Engineer: A phenylalanine sits among aliphatic side chains on the strands of our target, a DUF503 domain-containing protein from a Synergistaceae bacterium.

The target sequence is MLRNRGGETTFQLGGVPCYFGILLAELEIPWSRSLKDRRMVVRSLLEKLRKGANVTASDLGPDGAWAMVCLAVATAANDIGQVKSVLDRAEDFLDREAESLDFEMLATRRKVGSYDEFSNREN

The starting 63-residue minibinder is MLFDDEEEFDKAIKEKLAEIFEKLAEKAEKGPGPDFQADLAKIFREGFLELFREFRESRRKRR

Computed backbone of the complex, before any changes:
């Protein structure tokens, strides 16, 4: 492993994120009748999620299914509260959009931690 | 949920974070330029996108 992972050298120059967060959301669109319907919903959700600062969002499939969607959201920041807040806002957004776009949130999972010390939300 | 095995999920994240951290270290060794913050954000974004591709592939192999 590199000495610089979690080291005090150039990573101490400020602005280097020390914490990460990942949110996975599984949802179903029961009215969807095509891959086009699925793409329209997913595109709308991803576009809005990506407006957040330092937010990465992707469609995880499954491929070929028009009613099932798994989305991923990731963020990084120097403050663990900022990371948790971004994930909270993303989940709240999805819950509100579920009513607006008539989809169902089936499950969520999140992981928050630091680059130097990987943890399962032990803090 | 998406992963049944918490250890497998944590392992994928840890491995990708190590790759991201290595790239951050390389960028920092060359010294900050005028777009240093944007360069860091790009490294995180690309690394997370690759992690998400691995998650998608893991779902296909769960059968």
């Amino acid at each position: 492993m590199l000495r610089n992972r979690g080291g005090e050298t150039t990573f101490q120059l400020g602005g280097v994120p020390c914490y990460f967060g990942i949110l996975l959301a599984e949802l179903e669109i029961p009215w969807s009748r095509s891959l086009k319907d699925r793409r329209m919903v997913v595109r709308s959700l991803l576009e809005k999620l990506r407006k957040g600062a330092n937010v990465t969002a992707s469609d995880l499939g499954p491929d070929g299914a028009w009613a099932m969607v798994c989305l991923a959201v990731a963020t990084a920041a120097n403050d663990i509260g900022q990371v948790k807040s971004v994930l909270d806002r993303a989940e709240d957004f999805l819950d509100r959009e579920a009513e607006s776009l008539d989809f169902e949130m089936l499950a969520t999972r999140r992981k928050v931690g630091s680059y130097d010390e990987f943890s399962n939300r032990e803090n | 949920m998406l992963f049944d095995d918490e250890e497998e999920f944590d392992k994928a994240i840890k491995e990708k974070l190590a790759e991201i951290f290595e790239k951050l270290a390389e960028k920092a060794e060359k010294g900050p330029g005028p777009d240093f913050q944007a360069d860091l954000a790009k490294i995180f974004r690309e690394g997370f996108l690759e992690l998400f591709r691995e998650f998608r592939e893991s779902r296909r192999k769960r059968r």

Analyst: That residue is target F20, and the binder lays two helices across the surrounding sheet. All structures and binding outcomes here are computed predictions, with none measured.

Engineer: What does F21Y/L40V do?

Analyst: Predicted affinity increases. In helix 1, F21 rests against target Y115, whereas Y21 only grazes target L2 and L13. In helix 2, position 40 trades target V16 for P17, and binder Q37 gains a hydrogen bond to the backbone of target G15. Neither substitution is isolated, and both enter the parent sequence, the best design so far, on which each new variant is built.

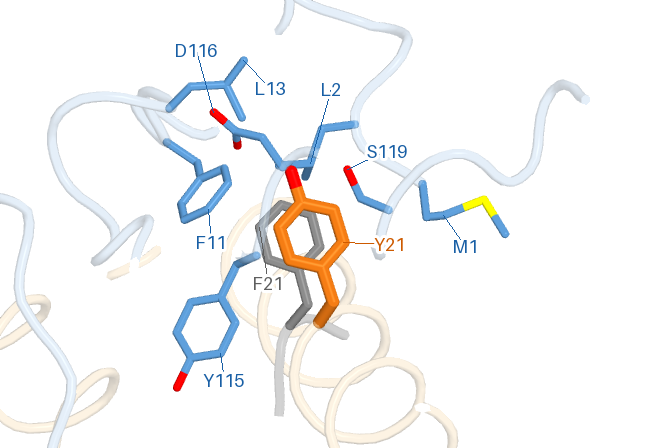
F21Y near target L2, L13 and Y115, with the old side chain gray, the new one orange and target residues blue. Here and below, any dashes link polar atoms that lie close in one sampled model; the discussion ignores those that don't recur across predictions.

Engineer: And Y21F/A25E/Q37P/R45A?

Analyst: Predicted affinity falls sharply. F21 meets target Y115 and F118, but proline cannot donate the hydrogen bond that Q37 makes. The binder shifts, separating its I13 from target F20 and its F44 from target P17. That rearrangement may explain the loss, and the parent sequence stands.

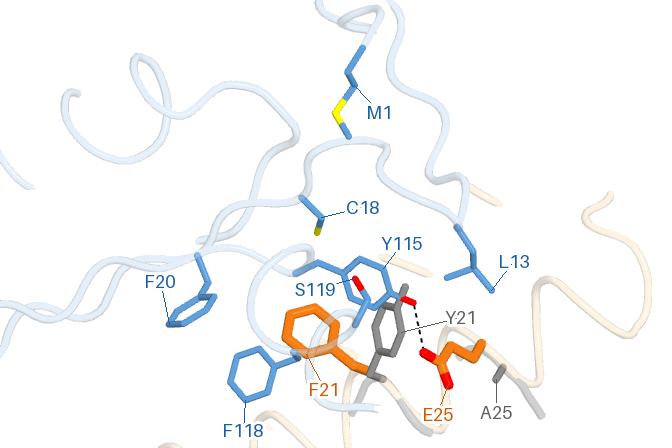
Y21F and A25E with target L13, F20, Y115 and F118.

Engineer: How does F3W/A25V/F36I/F48R fare?

Analyst: It is predicted to be strongly deleterious and is dropped. No reliable bound arrangement emerges, so only the old contacts offer clues. Binder F48 covers target T56, A74, T75 and A76, an uncharged patch that probably suits arginine poorly, though the other substitutions may contribute.

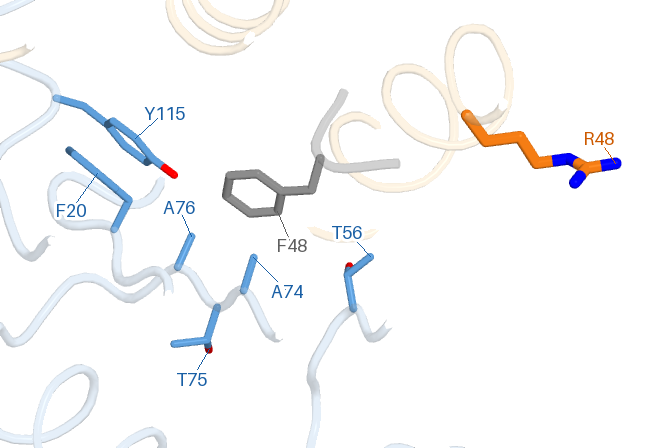
F48R laid onto the earlier design's pose, beside target T56, A74, T75 and A76.

Engineer: What about I13D/E29S?

Analyst: Predicted affinity decreases greatly, and the binder cannot be placed with confidence. In the parent sequence, which stays, I13 nestles against target F20, I22 and K111, while E29 has no lasting contact. The cost of burying aspartate's charge is the likelier cause.

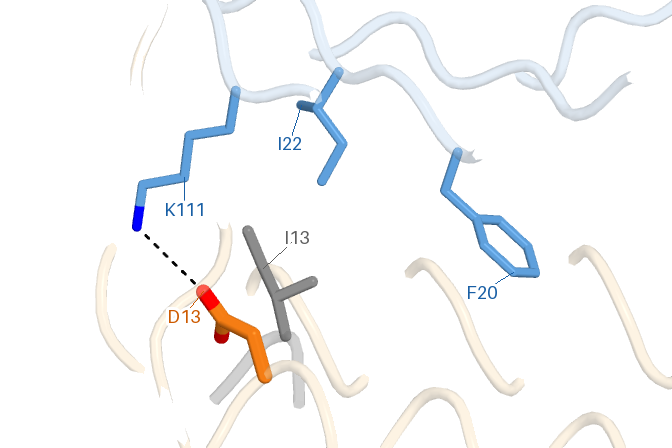
I13D beside target F20, I22 and K111.

Engineer: And I13M/A25I/F36H/L51E?

Analyst: Predicted affinity falls steeply, again without a trustworthy pose, so nothing is kept. Binder L51 lightly touches target I22, so glutamate could bring charge to the same hydrophobic patch that binder I13 covers. Methionine's own effect cannot be separated out.

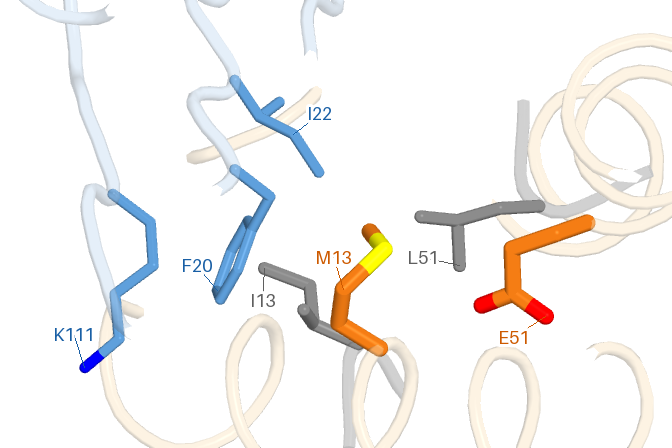
I13M and L51E laid onto the earlier design's pose, near target F20, I22 and K111.

Engineer: What happens with L17M/A18E/A25E/R59M?

Analyst: Predicted affinity rises, and all four join the parent sequence. R59 hydrogen-bonds to the backbone of target L60, whereas M59 lies against L60, P62 and C70, a plausible home for a flexible nonpolar chain. Binder E25 gains contact with target F11 and a hydrogen bond to Y115, so A25E is evidently tolerable in this combination. Binder M17 keeps target F20, and E18 has no steady partner.

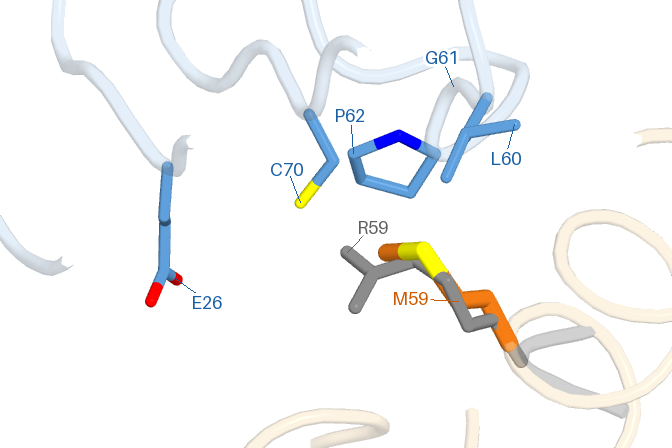
R59M among target L60, P62 and C70.

Engineer: How about M17Q/L24V/F44Y?

Analyst: This variant is predicted to be deleterious and is set aside. Q17 still reaches target F20, but binder positions 24 and 25 both lose target F11. Y44 keeps target A76 while losing P17. Reduced nonpolar packing could account for the decline.

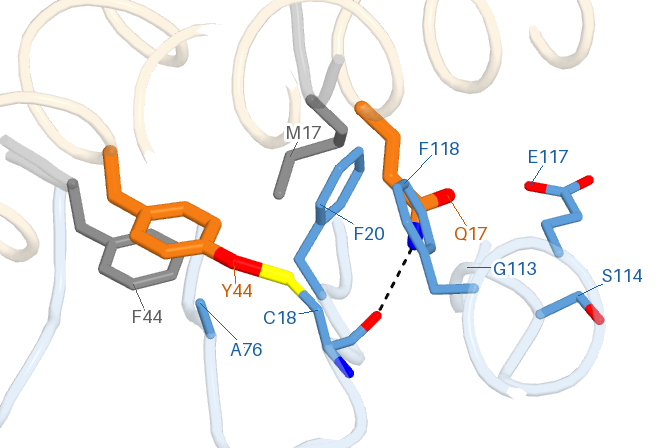
M17Q and F44Y with target F20, A76 and F118.

Engineer: What does F3I/F55L give?

Analyst: It is predicted to be neutral, leaving the parent sequence unchanged. Binder F3 sits against target L24, A107 and R109, while I3 only brushes L24 and R109. L55 holds target L60 but loses target L24. The contacts don't explain why this costs so little.

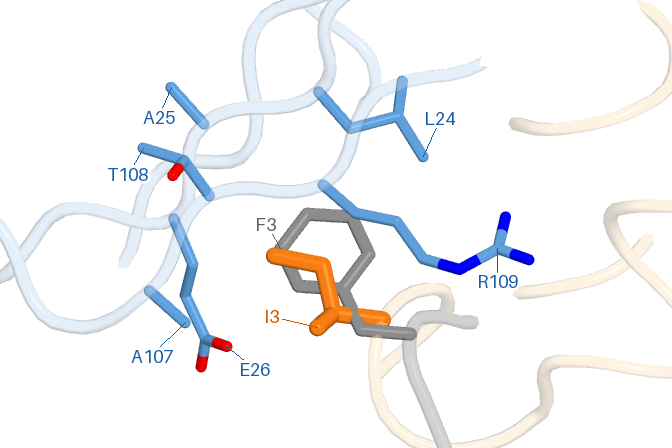
F3I beside target L24, A107 and R109.

Engineer: And K14F/E25Q/L49F?

Analyst: Predicted affinity decreases, so none is retained. The new phenylalanines keep the existing partners, target F118 and T56. Q25 loses both target F11 and the hydrogen bond to Y115, which may contribute, although that substitution is not isolated.

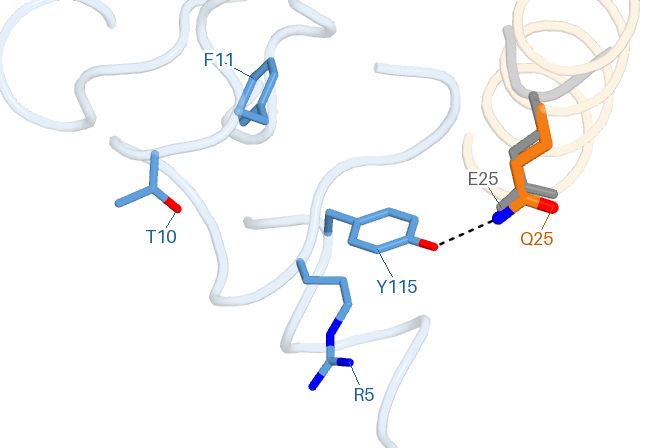
E25Q near target F11 and Y115.

Engineer: What comes of E25D/A28M?

Analyst: Predicted affinity is about level, and the parent sequence stays. The shorter D25 still hydrogen-bonds to target Y115 but no longer reaches F11. Unlike alanine, M28 contacts target F11 and V16, perhaps compensating.

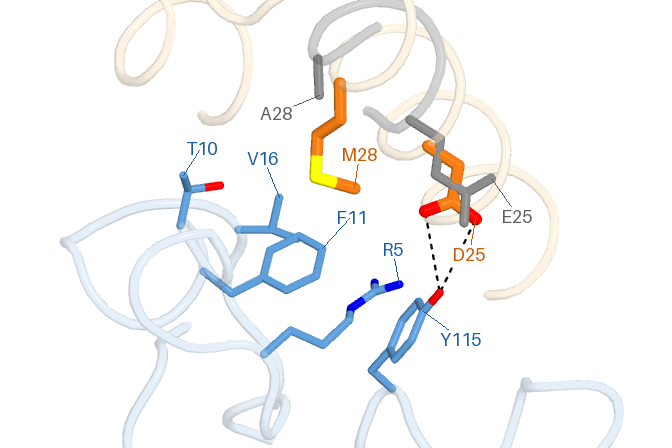
E25D and A28M with target F11, V16 and Y115.

Engineer: How does E6Y/A28K compare?

Analyst: The pair is predicted to be neutral and is not adopted. K28 adds a hydrogen bond to the backbone of target Q12, while position 6 gives up a faint contact with target R109. Binder F9 also loses R109, so gains and losses may cancel.

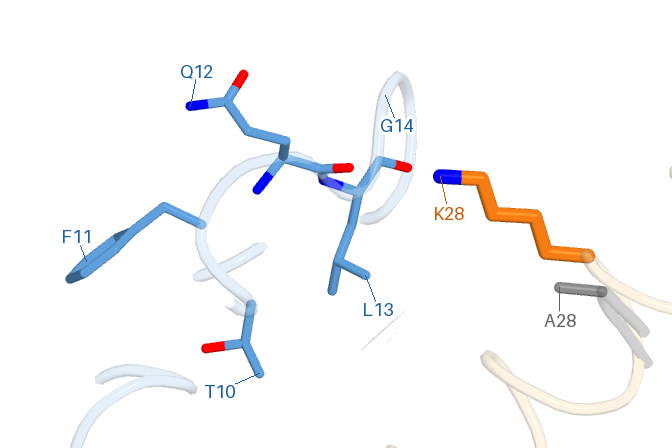
A28K near target F11, Q12 and L13.

Engineer: And Q37L/F44Y/R45E?

Analyst: Predicted affinity hardly changes, and the parent sequence remains. L37 loses target G15, Y44 loses target P17, and position 45 still just skims target T56. Binder E25 also loses its hydrogen bond to target Y115, suggesting that neither this bond nor the P17 contact is essential.

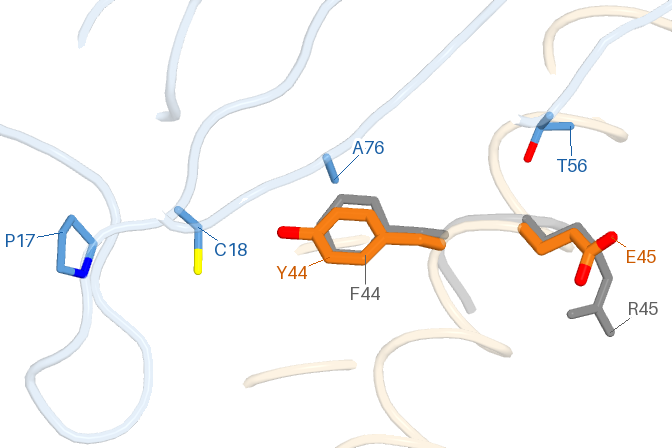
F44Y and R45E with target P17, T56 and A76.

Engineer: What about F3I/A12I/I13V?

Analyst: This variant is predicted to be beneficial and becomes the parent sequence. In the binder's opening loop, I3 now fits against target L24, A25, E26, A107, T108 and R109, with a backbone hydrogen bond to R109. Beta-branched residues favor extended backbones, which may help beside a strand. V13 keeps target F20 and I22 but releases K111, and I12 makes no stable contact. Since F3I packs only loosely when paired with F55L, its fit seems to depend on context.

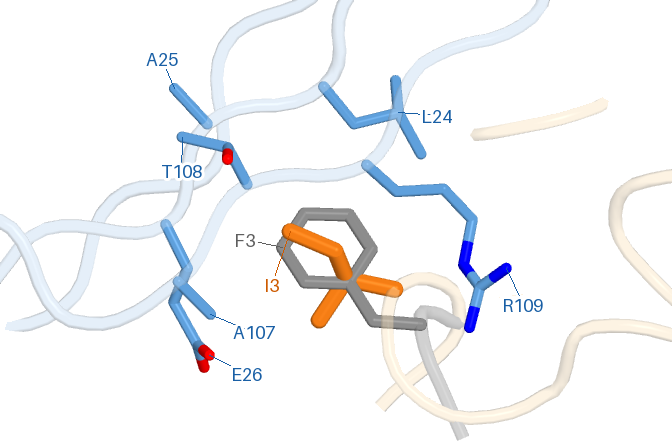
F3I alongside target L24, A25, E26, A107, T108 and R109.

Engineer: How does F9W/F48Y/M59L do?

Analyst: Predicted affinity falls, and the variant is discarded. Binder F9 spans target I22, L24, R109 and K111, but W9 retains only L24, perhaps because the larger ring fits poorly. L59 loses target P62. Y48 gains a hydrogen bond to the backbone of target T75 but gives up A76.

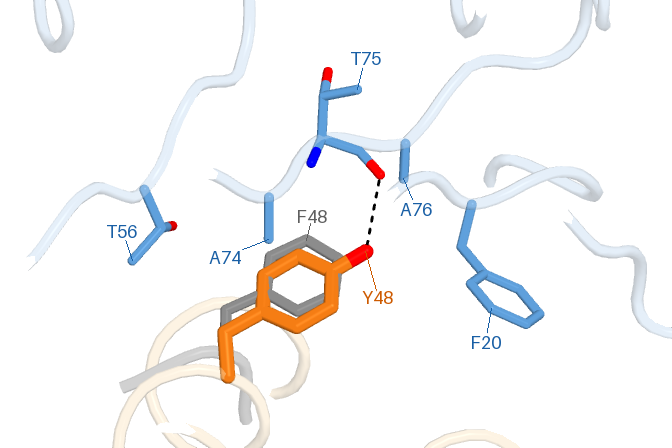
F48Y beside target T56, A74, T75 and A76.

Engineer: And F9D/F55I/R56L?

Analyst: There is a large decrease in predicted affinity, so the parent sequence holds. D9 only grazes target R109, despite their opposite charges. F55 covers target I22, L24 and L60, whereas I55 scarcely reaches the two leucines. L56 cannot make arginine's hydrogen bond to the backbone of target D59. Uncovering the hydrophobic sheet is a likely cause.

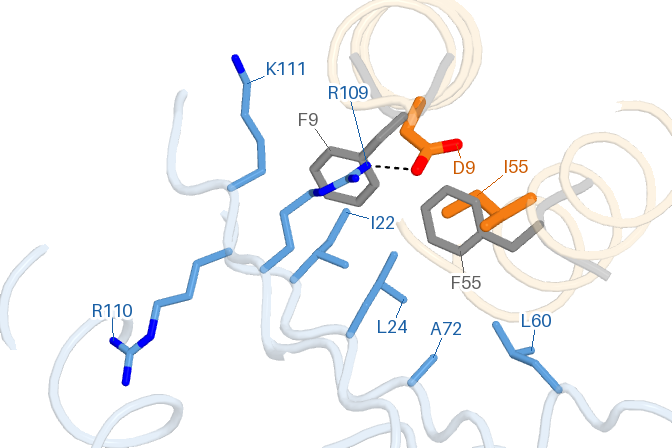
F9D and F55I with target I22, L24, L60 and R109.

Engineer: What does L24Y/L51F do?

Analyst: It is predicted to be highly deleterious and is not kept. Y24 preserves contact with target V16 and adds a hydrogen bond to its backbone, while F51 still meets target I22. These local contacts don't explain the drop. Farther away, binder I3 loses target A107 and T108, and binder E6 loses R109, so the extra bulk may disturb how the binder sits.

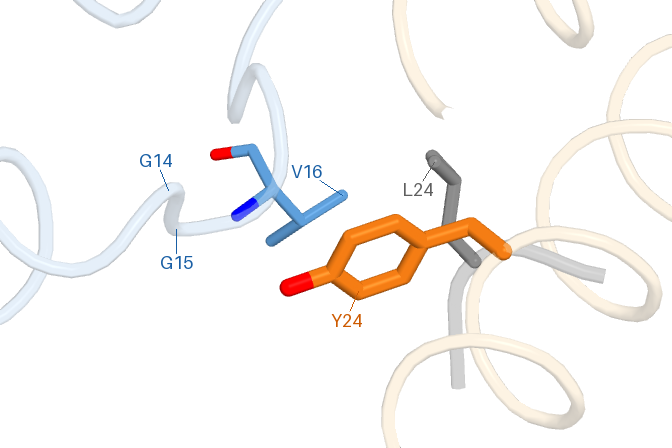
Binder L24Y near target G14, G15 and V16.

Engineer: Which design is best overall?

Analyst: The one carrying F3I/A12I/I13V/L17M/A18E/F21Y/A25E/L40V/R59M. Its predicted affinity is far higher than the starting design's, and its interface is modelled with confidence.

Its sequence is MLIDDEEEFDKIVKEKMEEIYEKLEEKAEKGPGPDFQADVAKIFREGFLELFREFRESMRKRR

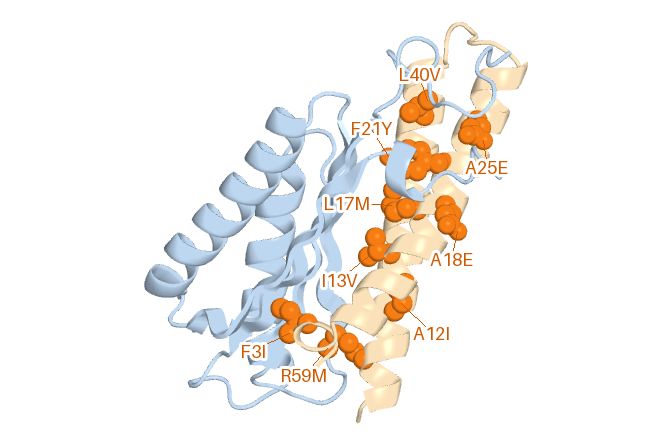
The whole final complex, with the target pale blue, the binder pale orange and side chains that differ from the start as orange spheres.

Engineer: So what does this target want from a binder?

Analyst: The predictions favor broad hydrophobic cover of the sheet. Binder F9 and F55 lie over target I22 and L24, F44 over P17 and A76, F48 over T56 and A74 to A76, and F52 over the neighboring stretch through L60 and A72. Aliphatic side chains complete the layer, with binder I3 beside target R109, V13 and M17 on target F20, and M59 against target L60, P62 and C70. Polar groups suit the margins, where binder Y21 and R56 hydrogen-bond to the backbones of target C18 and D59, and binder E25 to target Y115.

The predictions disfavor variants that put charge at binder positions 9, 13, 48 or 51, or add aromatic bulk at 9, 24 or 51, and an extra hydrogen bond does not guarantee a gain. Because the substitutions come in groups, each positional preference remains an inference.